We started from a nanobody that lay across the strands of its target, the tRNA threonylcarbamoyladenosine biosynthesis protein TsaE from an Actinomycetes bacterium. Every structure and binding outcome here was a computational prediction, and none came from an assay.

The target: MNTTMSFRTTSLGETHAFGEAVSELMNPGMTIVLVGGLGAGKTAFTQGVAKGLGIESRVTSPTFTMVATYDVDGRRGIRTLLHADLYRVGSGIEADDLAIGELVEEGAVAMVEWGDVAPDVLGGDQVFVHIETGSEDDERIFHFVDTDDIFNGGLISAAFERWGQS

The starting nanobody: QVQLVESGGGLVQVGGSLRLSCVVSGSIFSNSMVGWYRQAPGKRREMVADILPDGIQPYAGSVKGRFTISRDNAKKTSYLQMNNVKPEDTGVYYCRLIYKRQYWGQGTQVTVSS

The two are predicted to dock like this:
């Protein structure tokens, strides 16, 4: 049975806090595929995750470089946060050439913007996160499609009370 | 083998309506995430609408309120109802299915004319 869990935030700051909470559930080898249009909140959510992993560097979407890596201080065995933006990538061959799956196998977690067009080459234990804008300007709805239970029920215990939408 | 065949594309006037269909051959349809993507000339392929496993239906902001995605499991068919179309909706529309791996159709052209 596939399980989708939905979460709602109402401000940029709340989206950052939500990302930070999700980061506490991450382990090496996870690949988060971010689905949503321009301005949906993919980078803001990633910034929250990065903050939760202790990254003090400014995190911006690597649209031009395609991949940015950030050292993690050993939290939960994670060595690296890989932030990728496949917006400019024209094919699965180009996506595969970025070697994202190799980095994930070596202990990274990956946050991949626009990766929904080439998930087959990204590797890792994949969770799809669909991000919609809500009725208000800063409202965001996050749908986590975690068919293999990669979060192992942790989204319920860690995030659903504060942000859950049922 | 899983194959996806889109149909229903064509010319439609601004403000008009069009219904796209995607017929899936093979046994995996009922347990899949099914969606529609589009690609305008000179732009990347982008998500238009999905049906998630629990029936939740996210839409791109640019089509929300105008397009409706649906599925008929008995016919192994996904539909995209396009209402009140705009010139910006012009492009090739692709059916996409995810079940353990990703499958794409070959696409159907939609052209919105004034």
């Amino acid at each position: 049975m596939n399980t989708t869990m939905s979460f709602r935030t109402t401000s940029l700051g709340e989206t950052h806090a939500f990302g930070e909470a999700v980061s506490e559930l991450m382990n090496p080898g996870m690949t988060i595929v971010l689905v949503g249009g321009l301005g949906a909140g993919k980078t803001a959510f990633t910034q929250g995750v990065a903050k939760g992993l202790g990254i003090e560097s400014r995190v911006t979407s690597p649209t031009f470089t395609m991949v940015a890596t950030y050292d993690v201080d050993g939290r939960r065995g994670i060595r690296t946060l890989l932030h990728a933006d496949l917006y400019r990538v024209g094919s699965g061959i180009e996506a595969d050439d970025l070697a994202i799956g190799e980095l994930v196998e070596e202990g990274a977690v990956a946050m991949v913007e626009w990766g929904d067009v080439a998930p087959d080459v990204l590797g890792g234990d994949q969770v799809f996160v669909h991000i919609e804008t809500g009725s208000e300007d800063d409202e965001r709805i996050f749908h986590f499609v975690d068919t293999d239970d990669i979060f192992n029920g942790g989204l319920i215990s860690a995030a659903f009370e504060r942000w859950g939408q049922s | 083998q899983v194959q996806l065949v889109e149909s229903g594309g064509g010319l439609v006037q601004v403000g008009g309506s069009l219904r796209l269909s995607c017929v899936v051959s093979g046994s995996i349809f009922s347990n899949s995430m099914v969606g529609w993507y589009r690609q305008a000339p000179g732009k990347r392929r982008e998500m238009v609408a999905d049906i998630l496993p629990d029936g939740i239906q996210p839409y791109a902001g640019s089509v929300k309120g105008r397009f409706t995605i649906s599925r008929d499991n008995a016919k192994k068919t996904s539909y995209l109802q396009m209402n009140n179309v705009k010139p910006e909706d012009t492009g090739v529309y692709y059916c996409r299915l995810i079940y353990k791996r990703q499958y794409w159709g070959q696409g159907t052209q939609v052209t919105v004319s004034s």

Residues are numbered sequentially along each chain, without an antibody scheme. The binder's CDR2 covered target His130, Glu132, His143 and Val145 and reached Thr4 in a loop. CDR3 met target Phe128 and a helical stretch from Asp116 to Asp120, while the framework added contacts around the edges. This was our first working design, the reference for each mutant until something surpassed it.

## Mutant 1

We began with Pro53→Ile and Tyr59→Arg in CDR2. The proline had rested on target Val145, and the tyrosine's backbone had hydrogen-bonded to target Glu132. Following these replacements, the binder was predicted to bind less tightly. No reliable pose emerged, so the new contacts were unknown, but losing proline's rigidity may have loosened the loop.

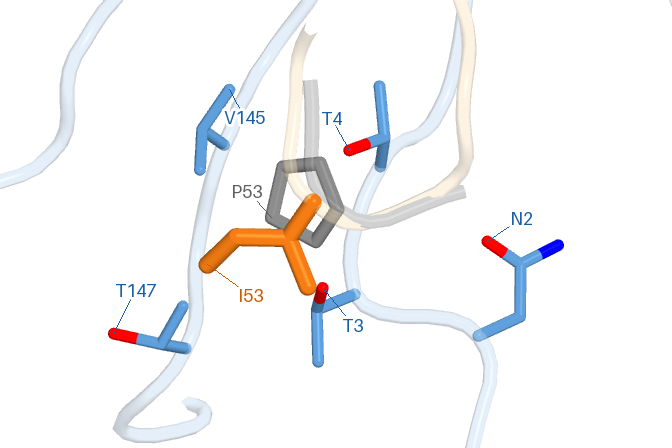
Pro53→Ile near target Thr4, Val145 and Thr147, with the old side chain gray, the new one orange and target residues blue. Only one of the repeated predictions is pictured each time, with dashes for its possible hydrogen bonds; only those that persist from model to model count as bonds in the text.

## Mutant 2

Here Tyr59→Arg came with Asn31→Asp, at a CDR1 position with no steady target contact. With this pair, the modelled association seemed to deteriorate, and the binder could not be placed with confidence. Arg59 was common to both setbacks, which made it a suspect, though it was never tested alone.

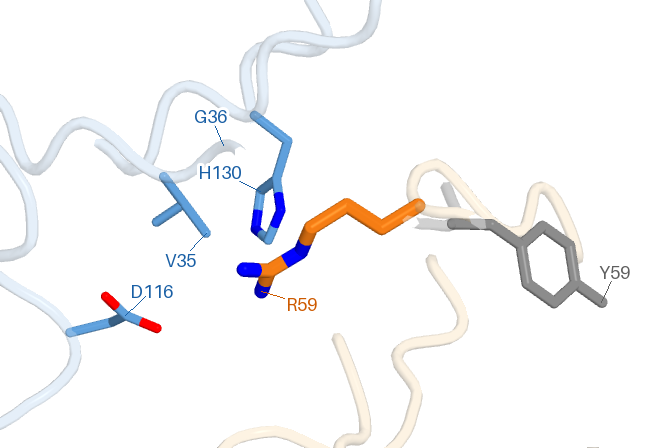
Tyr59→Arg with target Val35, Asp116 and His130.

## Mutant 3

Next came Leu52→Tyr, Pro53→Tyr and Tyr59→Lys. Leu52 had sat among target Thr4, His130, His143 and Val145, beside the proline's contact with Val145. One would expect this mutant to bind more weakly than the working design. Its pose was uncertain; two neighbouring aromatic rings may have been too bulky.

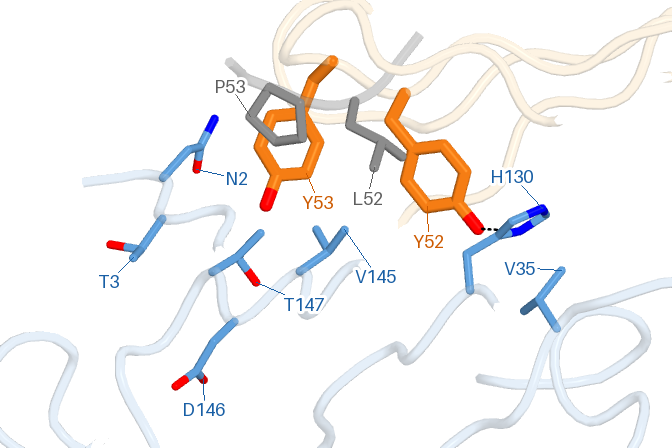
Leu52→Tyr and Pro53→Tyr with target His130, Val145 and Thr147.

## Mutant 4

This one combined Met33→Val, Asp50→Thr and Tyr59→Thr. Met33 had only grazed target Phe128 and His130, while Asp50 had hydrogen-bonded to that histidine. Given these replacements, the model expected diminished binding. It found no dependable pose, perhaps because the shorter, neutral side chains served His130 poorly.

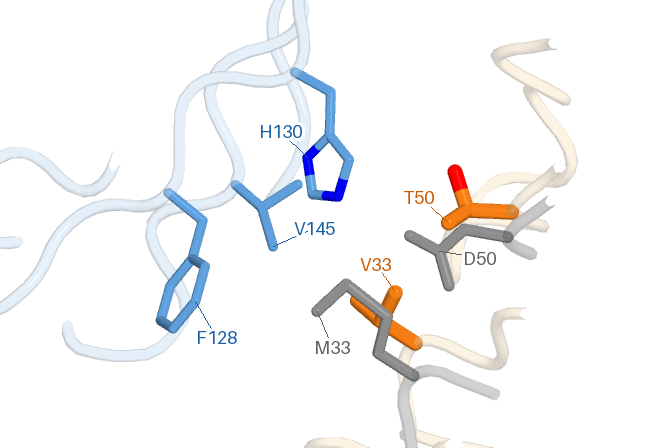
Met33→Val and Asp50→Thr with target Phe128, His130 and Val145.

## Mutant 5

Leu52→Phe and Ile56→Leu reshaped two side chains that had both leaned on target His143. What this did to predicted binding was reduce it. The binding mode was unresolved, but both replacements kept the surface hydrophobic, suggesting that shape mattered too.

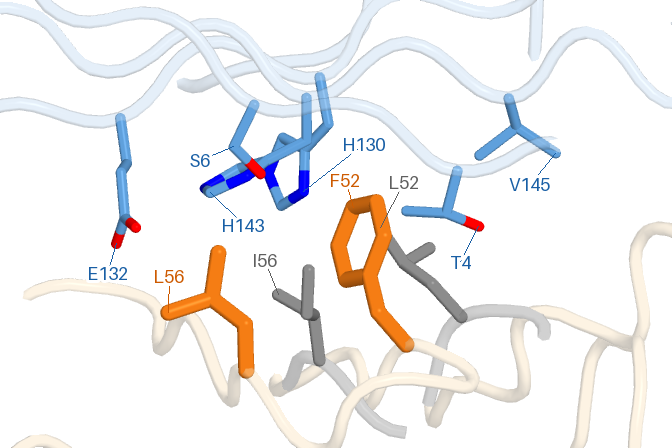
Leu52→Phe and Ile56→Leu with target Thr4, His130, His143 and Val145.

## Mutant 6

We then had Asp50→Leu, Pro58→Val and Ile98→Val. Asp50 had bonded to target His130, Pro58 had lain against His130 and Glu132, and Ile98 against Phe128. I'd call this a loser for predicted binding. No convincing pose appeared; leucine could not supply the hydrogen bond, and Val98 may have fallen short of the target's ring.

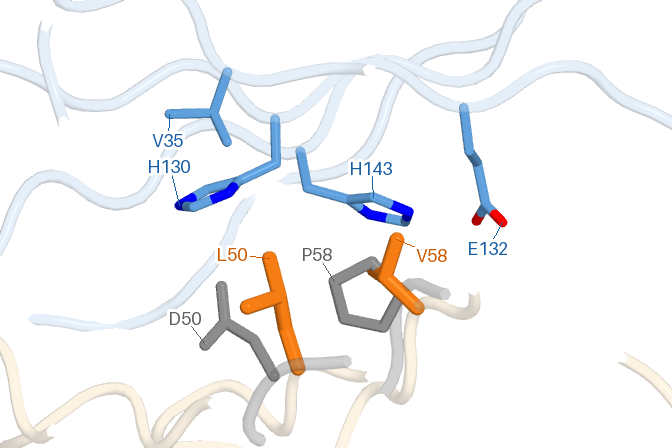
Pro58→Val and Asp50→Leu with target His130, Glu132 and His143.

## Mutant 7

Pro58→Ile, over target His130 and Glu132, was paired with Arg101→Tyr, where the CDR3 arginine had just brushed target Asp120. Following these replacements, the binder was predicted to bind more tightly, and it became the working design.

Ile58 kept the proline's partners and also reached target His143, while Tyr101 settled against Asp120. Binder Arg96 and Lys100 gained salt bridges to target Asp116 and Asp148, respectively, although framework Tyr37 and Arg44 lost hydrogen bonds. Fuller coverage by the loops probably outweighed those losses, but neither replacement could take sole credit.

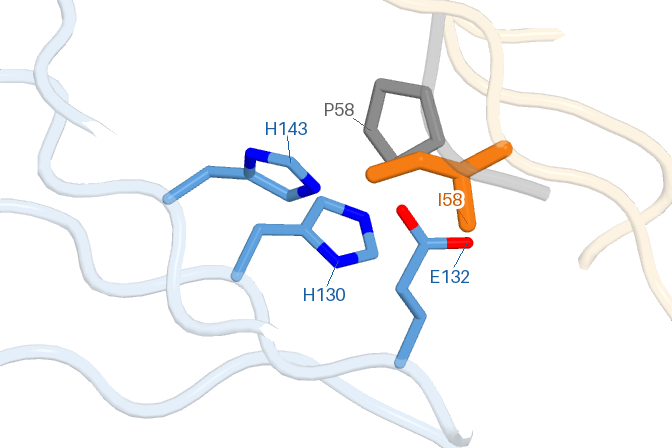
Pro58→Ile with target His130, Glu132 and His143.

## Mutant 8

On that background came Asp50→Gly, Leu52→Arg and Tyr99→Leu. The old residues had touched, in turn, target His130, the His143 and Val145 pair, and Thr147. With these replacements, the predicted association seemed to deteriorate sharply. There was no trustworthy pose; a long, charged arginine plausibly fitted badly where leucine had nestled.

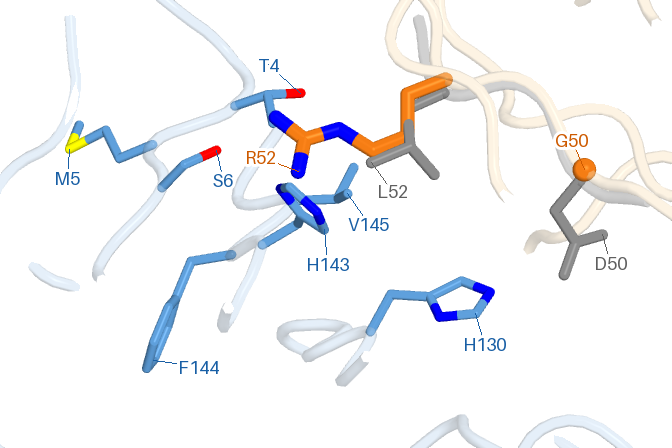
Leu52→Arg and Asp50→Gly, overlaid on the working design's pose, with target His130, His143 and Val145.

## Mutant 9

Asp54→Gly and Tyr99→Lys altered residues that had rested on target Thr4 and Thr147, respectively. One would expect this mutant to bind far more weakly than the working design. Its placement was uncertain, and the two modest contacts at stake did not explain so large a drop.

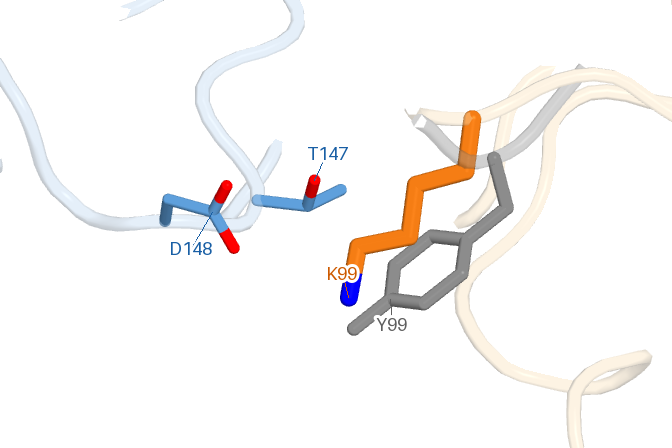
Tyr99→Lys with target Thr147 and Asp148.

## Mutant 10

The same positions changed as Asp54→Ser and Tyr99→Gln, joined by Gln102→His. Gln102 had hydrogen-bonded to the backbone of target Val117 and touched Pro119. Given this trio, the model expected greatly diminished binding. No firm pose emerged; histidine may have been unable to reproduce the glutamine's reach to that backbone.

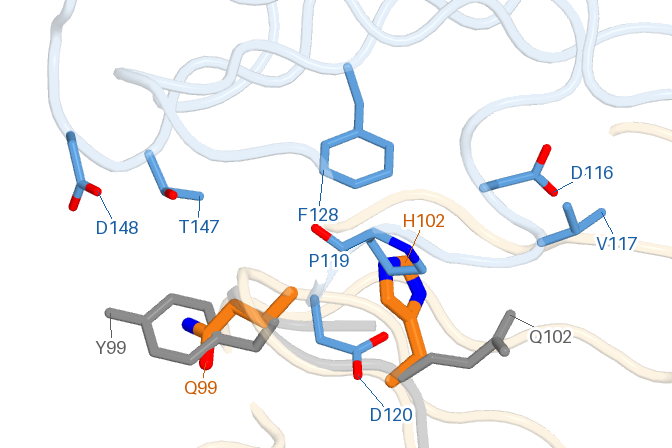
Gln102→His and Tyr99→Gln, overlaid on the working design's pose, with target Val117, Pro119, Thr147 and Asp148.

## Mutant 11

Met33→Glu came with Ile56→Val. The methionine had by now been lying on target Phe128 and Val145, and the isoleucine on His143. What this did to predicted binding was essentially nothing, so the working design stayed.

Glu33 kept the packing and hydrogen-bonded to target His130, but binder Asp50 lost its bond to the same histidine. One carboxylate had apparently just relieved another. Val56 still reached His143.

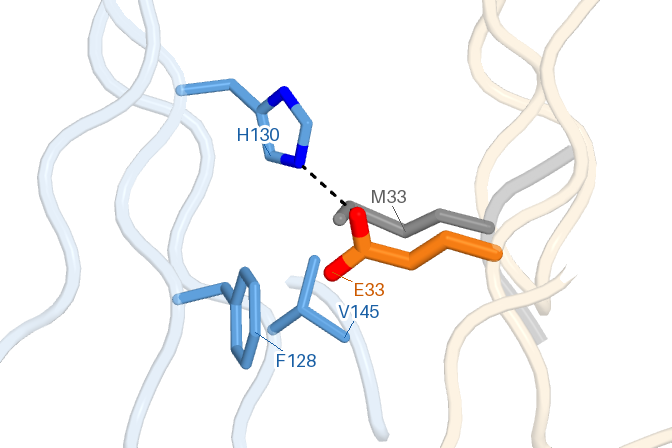
Met33→Glu with target Phe128, His130 and Val145.

## Mutant 12

Pro53→Leu and Tyr101→Ile replaced the rings resting on target Val145 and Asp120. I'd call this a heavy loser for predicted binding. The pose was undetermined. Every mutant lacking Pro53 had now fared worse, hinting that its constrained backbone shaped CDR2, although other replacements always came along.

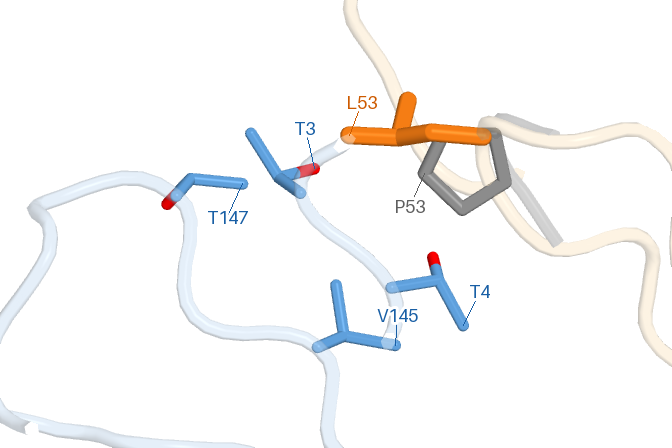
Pro53→Leu with target Thr4, Val145 and Thr147.

## Mutant 13

Next were Leu52→Ser, Ile58→Asn and Gln102→Phe. The first two positions had flanked target His143, and the third had bonded to the Val117 backbone. Following these replacements, the binder was predicted to bind far less tightly, with no credible pose. It had probably lost hydrophobic cover over the strands, and phenylalanine's side chain could not make the hydrogen bond.

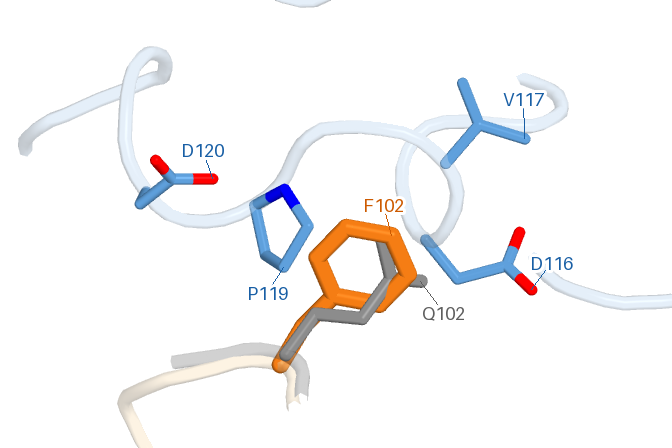
Gln102→Phe, overlaid on the working design's pose, with target Asp116, Val117 and Pro119.

## Mutant 14

Leu52→Arg returned, over target His143 and Val145, alongside Arg96→Tyr and Lys100→Asn. Those two basic residues had formed salt bridges with target Asp116 and Asp148. With these replacements, the modelled association seemed to deteriorate badly. The binder found no settled position; removing two charges facing acidic residues could have compounded the loss of leucine.

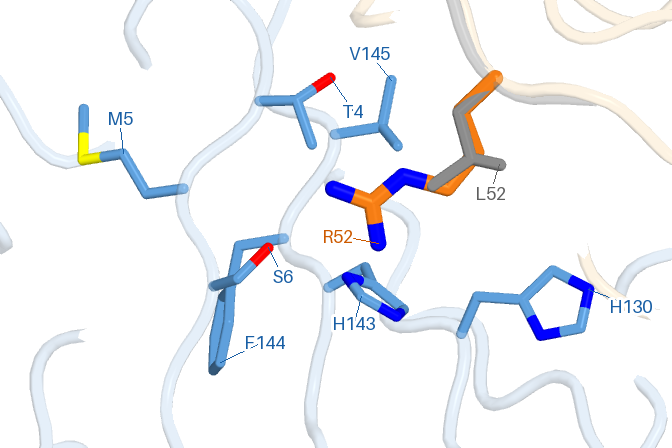
Leu52→Arg, overlaid on the working design's pose, with target His130, His143 and Val145.

## Mutant 15

Met33→Glu, over target Phe128 and Val145, was now combined with Tyr99→Lys, beside target Thr147. One would expect this mutant to bind more tightly, and it became the working design.

Glu33 again took over the His130 hydrogen bond from binder Asp50. Lys99 hydrogen-bonded to target Thr147 and bridged to Asp148. Binder Lys100 gave up that bridge and made a backbone-to-backbone bond with target Asp120, while Ile98 gained contact with Pro119. The extra polar links may explain the gain, but Lys99 had also appeared in the much poorer mutant 9, so its value seemed to depend on its company.

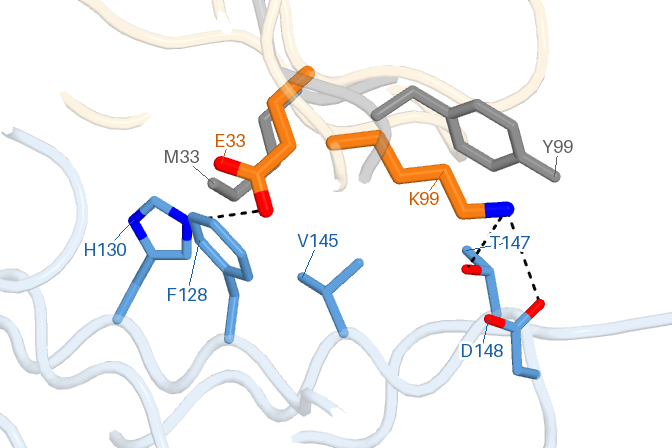
Met33→Glu and Tyr99→Lys with target Phe128, His130, Thr147 and Asp148.

## Mutant 16

This mutant carried Asn31→Gln, Asp54→Gly and Ile56→Val. Asn31 had skimmed target Thr147, Asp54 had hydrogen-bonded to target Thr4, and Ile56 had touched Thr4 and His143. Given these replacements, the model expected improved binding, and all three were kept.

The longer Gln31 lay against Thr147, and Val56 retained both partners. Gly54 made no steady contact, but neighbouring Pro53 gained a backbone hydrogen bond to target Thr4 and touched Thr147. Glycine may have let the turn settle closer, though mutant 9 suggested that this was no general benefit.

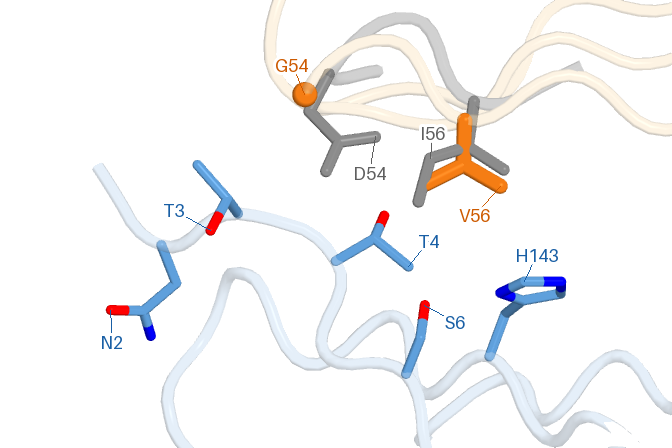
Ile56→Val and Asp54→Gly with target Thr4, Ser6 and His143.

## What the target asked for

That last working design was the best overall, predicted to bind far better than the start and with a confidently modelled interface. It carried Gln31, Glu33, Gly54, Val56, Ile58, Lys99 and Tyr101.

Its sequence: QVQLVESGGGLVQVGGSLRLSCVVSGSIFSQSEVGWYRQAPGKRREMVADILPGGVQIYAGSVKGRFTISRDNAKKTSYLQMNNVKPEDTGVYYCRLIKKYQYWGQGTQVTVSS

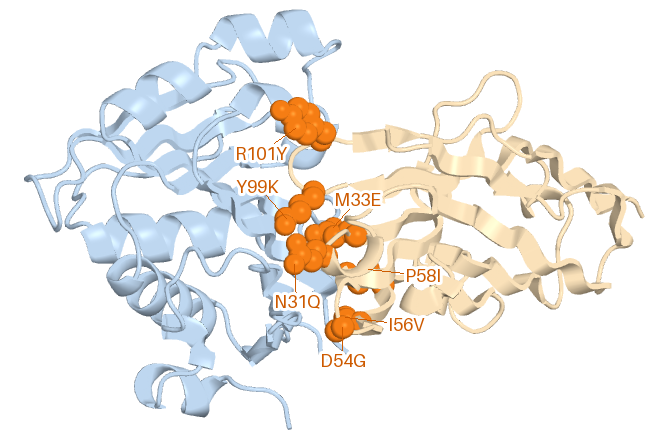
The whole final complex, with the target pale blue, the binder pale orange and side chains that differ from the start as orange spheres.

The predictions favored aliphatic cover over the target's strands: binder Leu52, Pro53, Val56 and Ile58 across His130, His143 and Val145, and Ile98 on Phe128. They also favored a carboxylate for target His130, supplied in the end by Glu33. Around that centre, they preferred positive charges at binder positions 96 and 99 for target Asp116 and Asp148, Tyr101 against Asp120, Gln31 against Thr147, and Gln102 bonding to the Val117 backbone.

They disfavored mutants that made position 52 aromatic, charged or small and polar, or that replaced Pro53, Tyr59 or Gln102. Because replacements always came in groups, these were cautions about combinations, and Gly54 and Lys99 were favored only in particular company.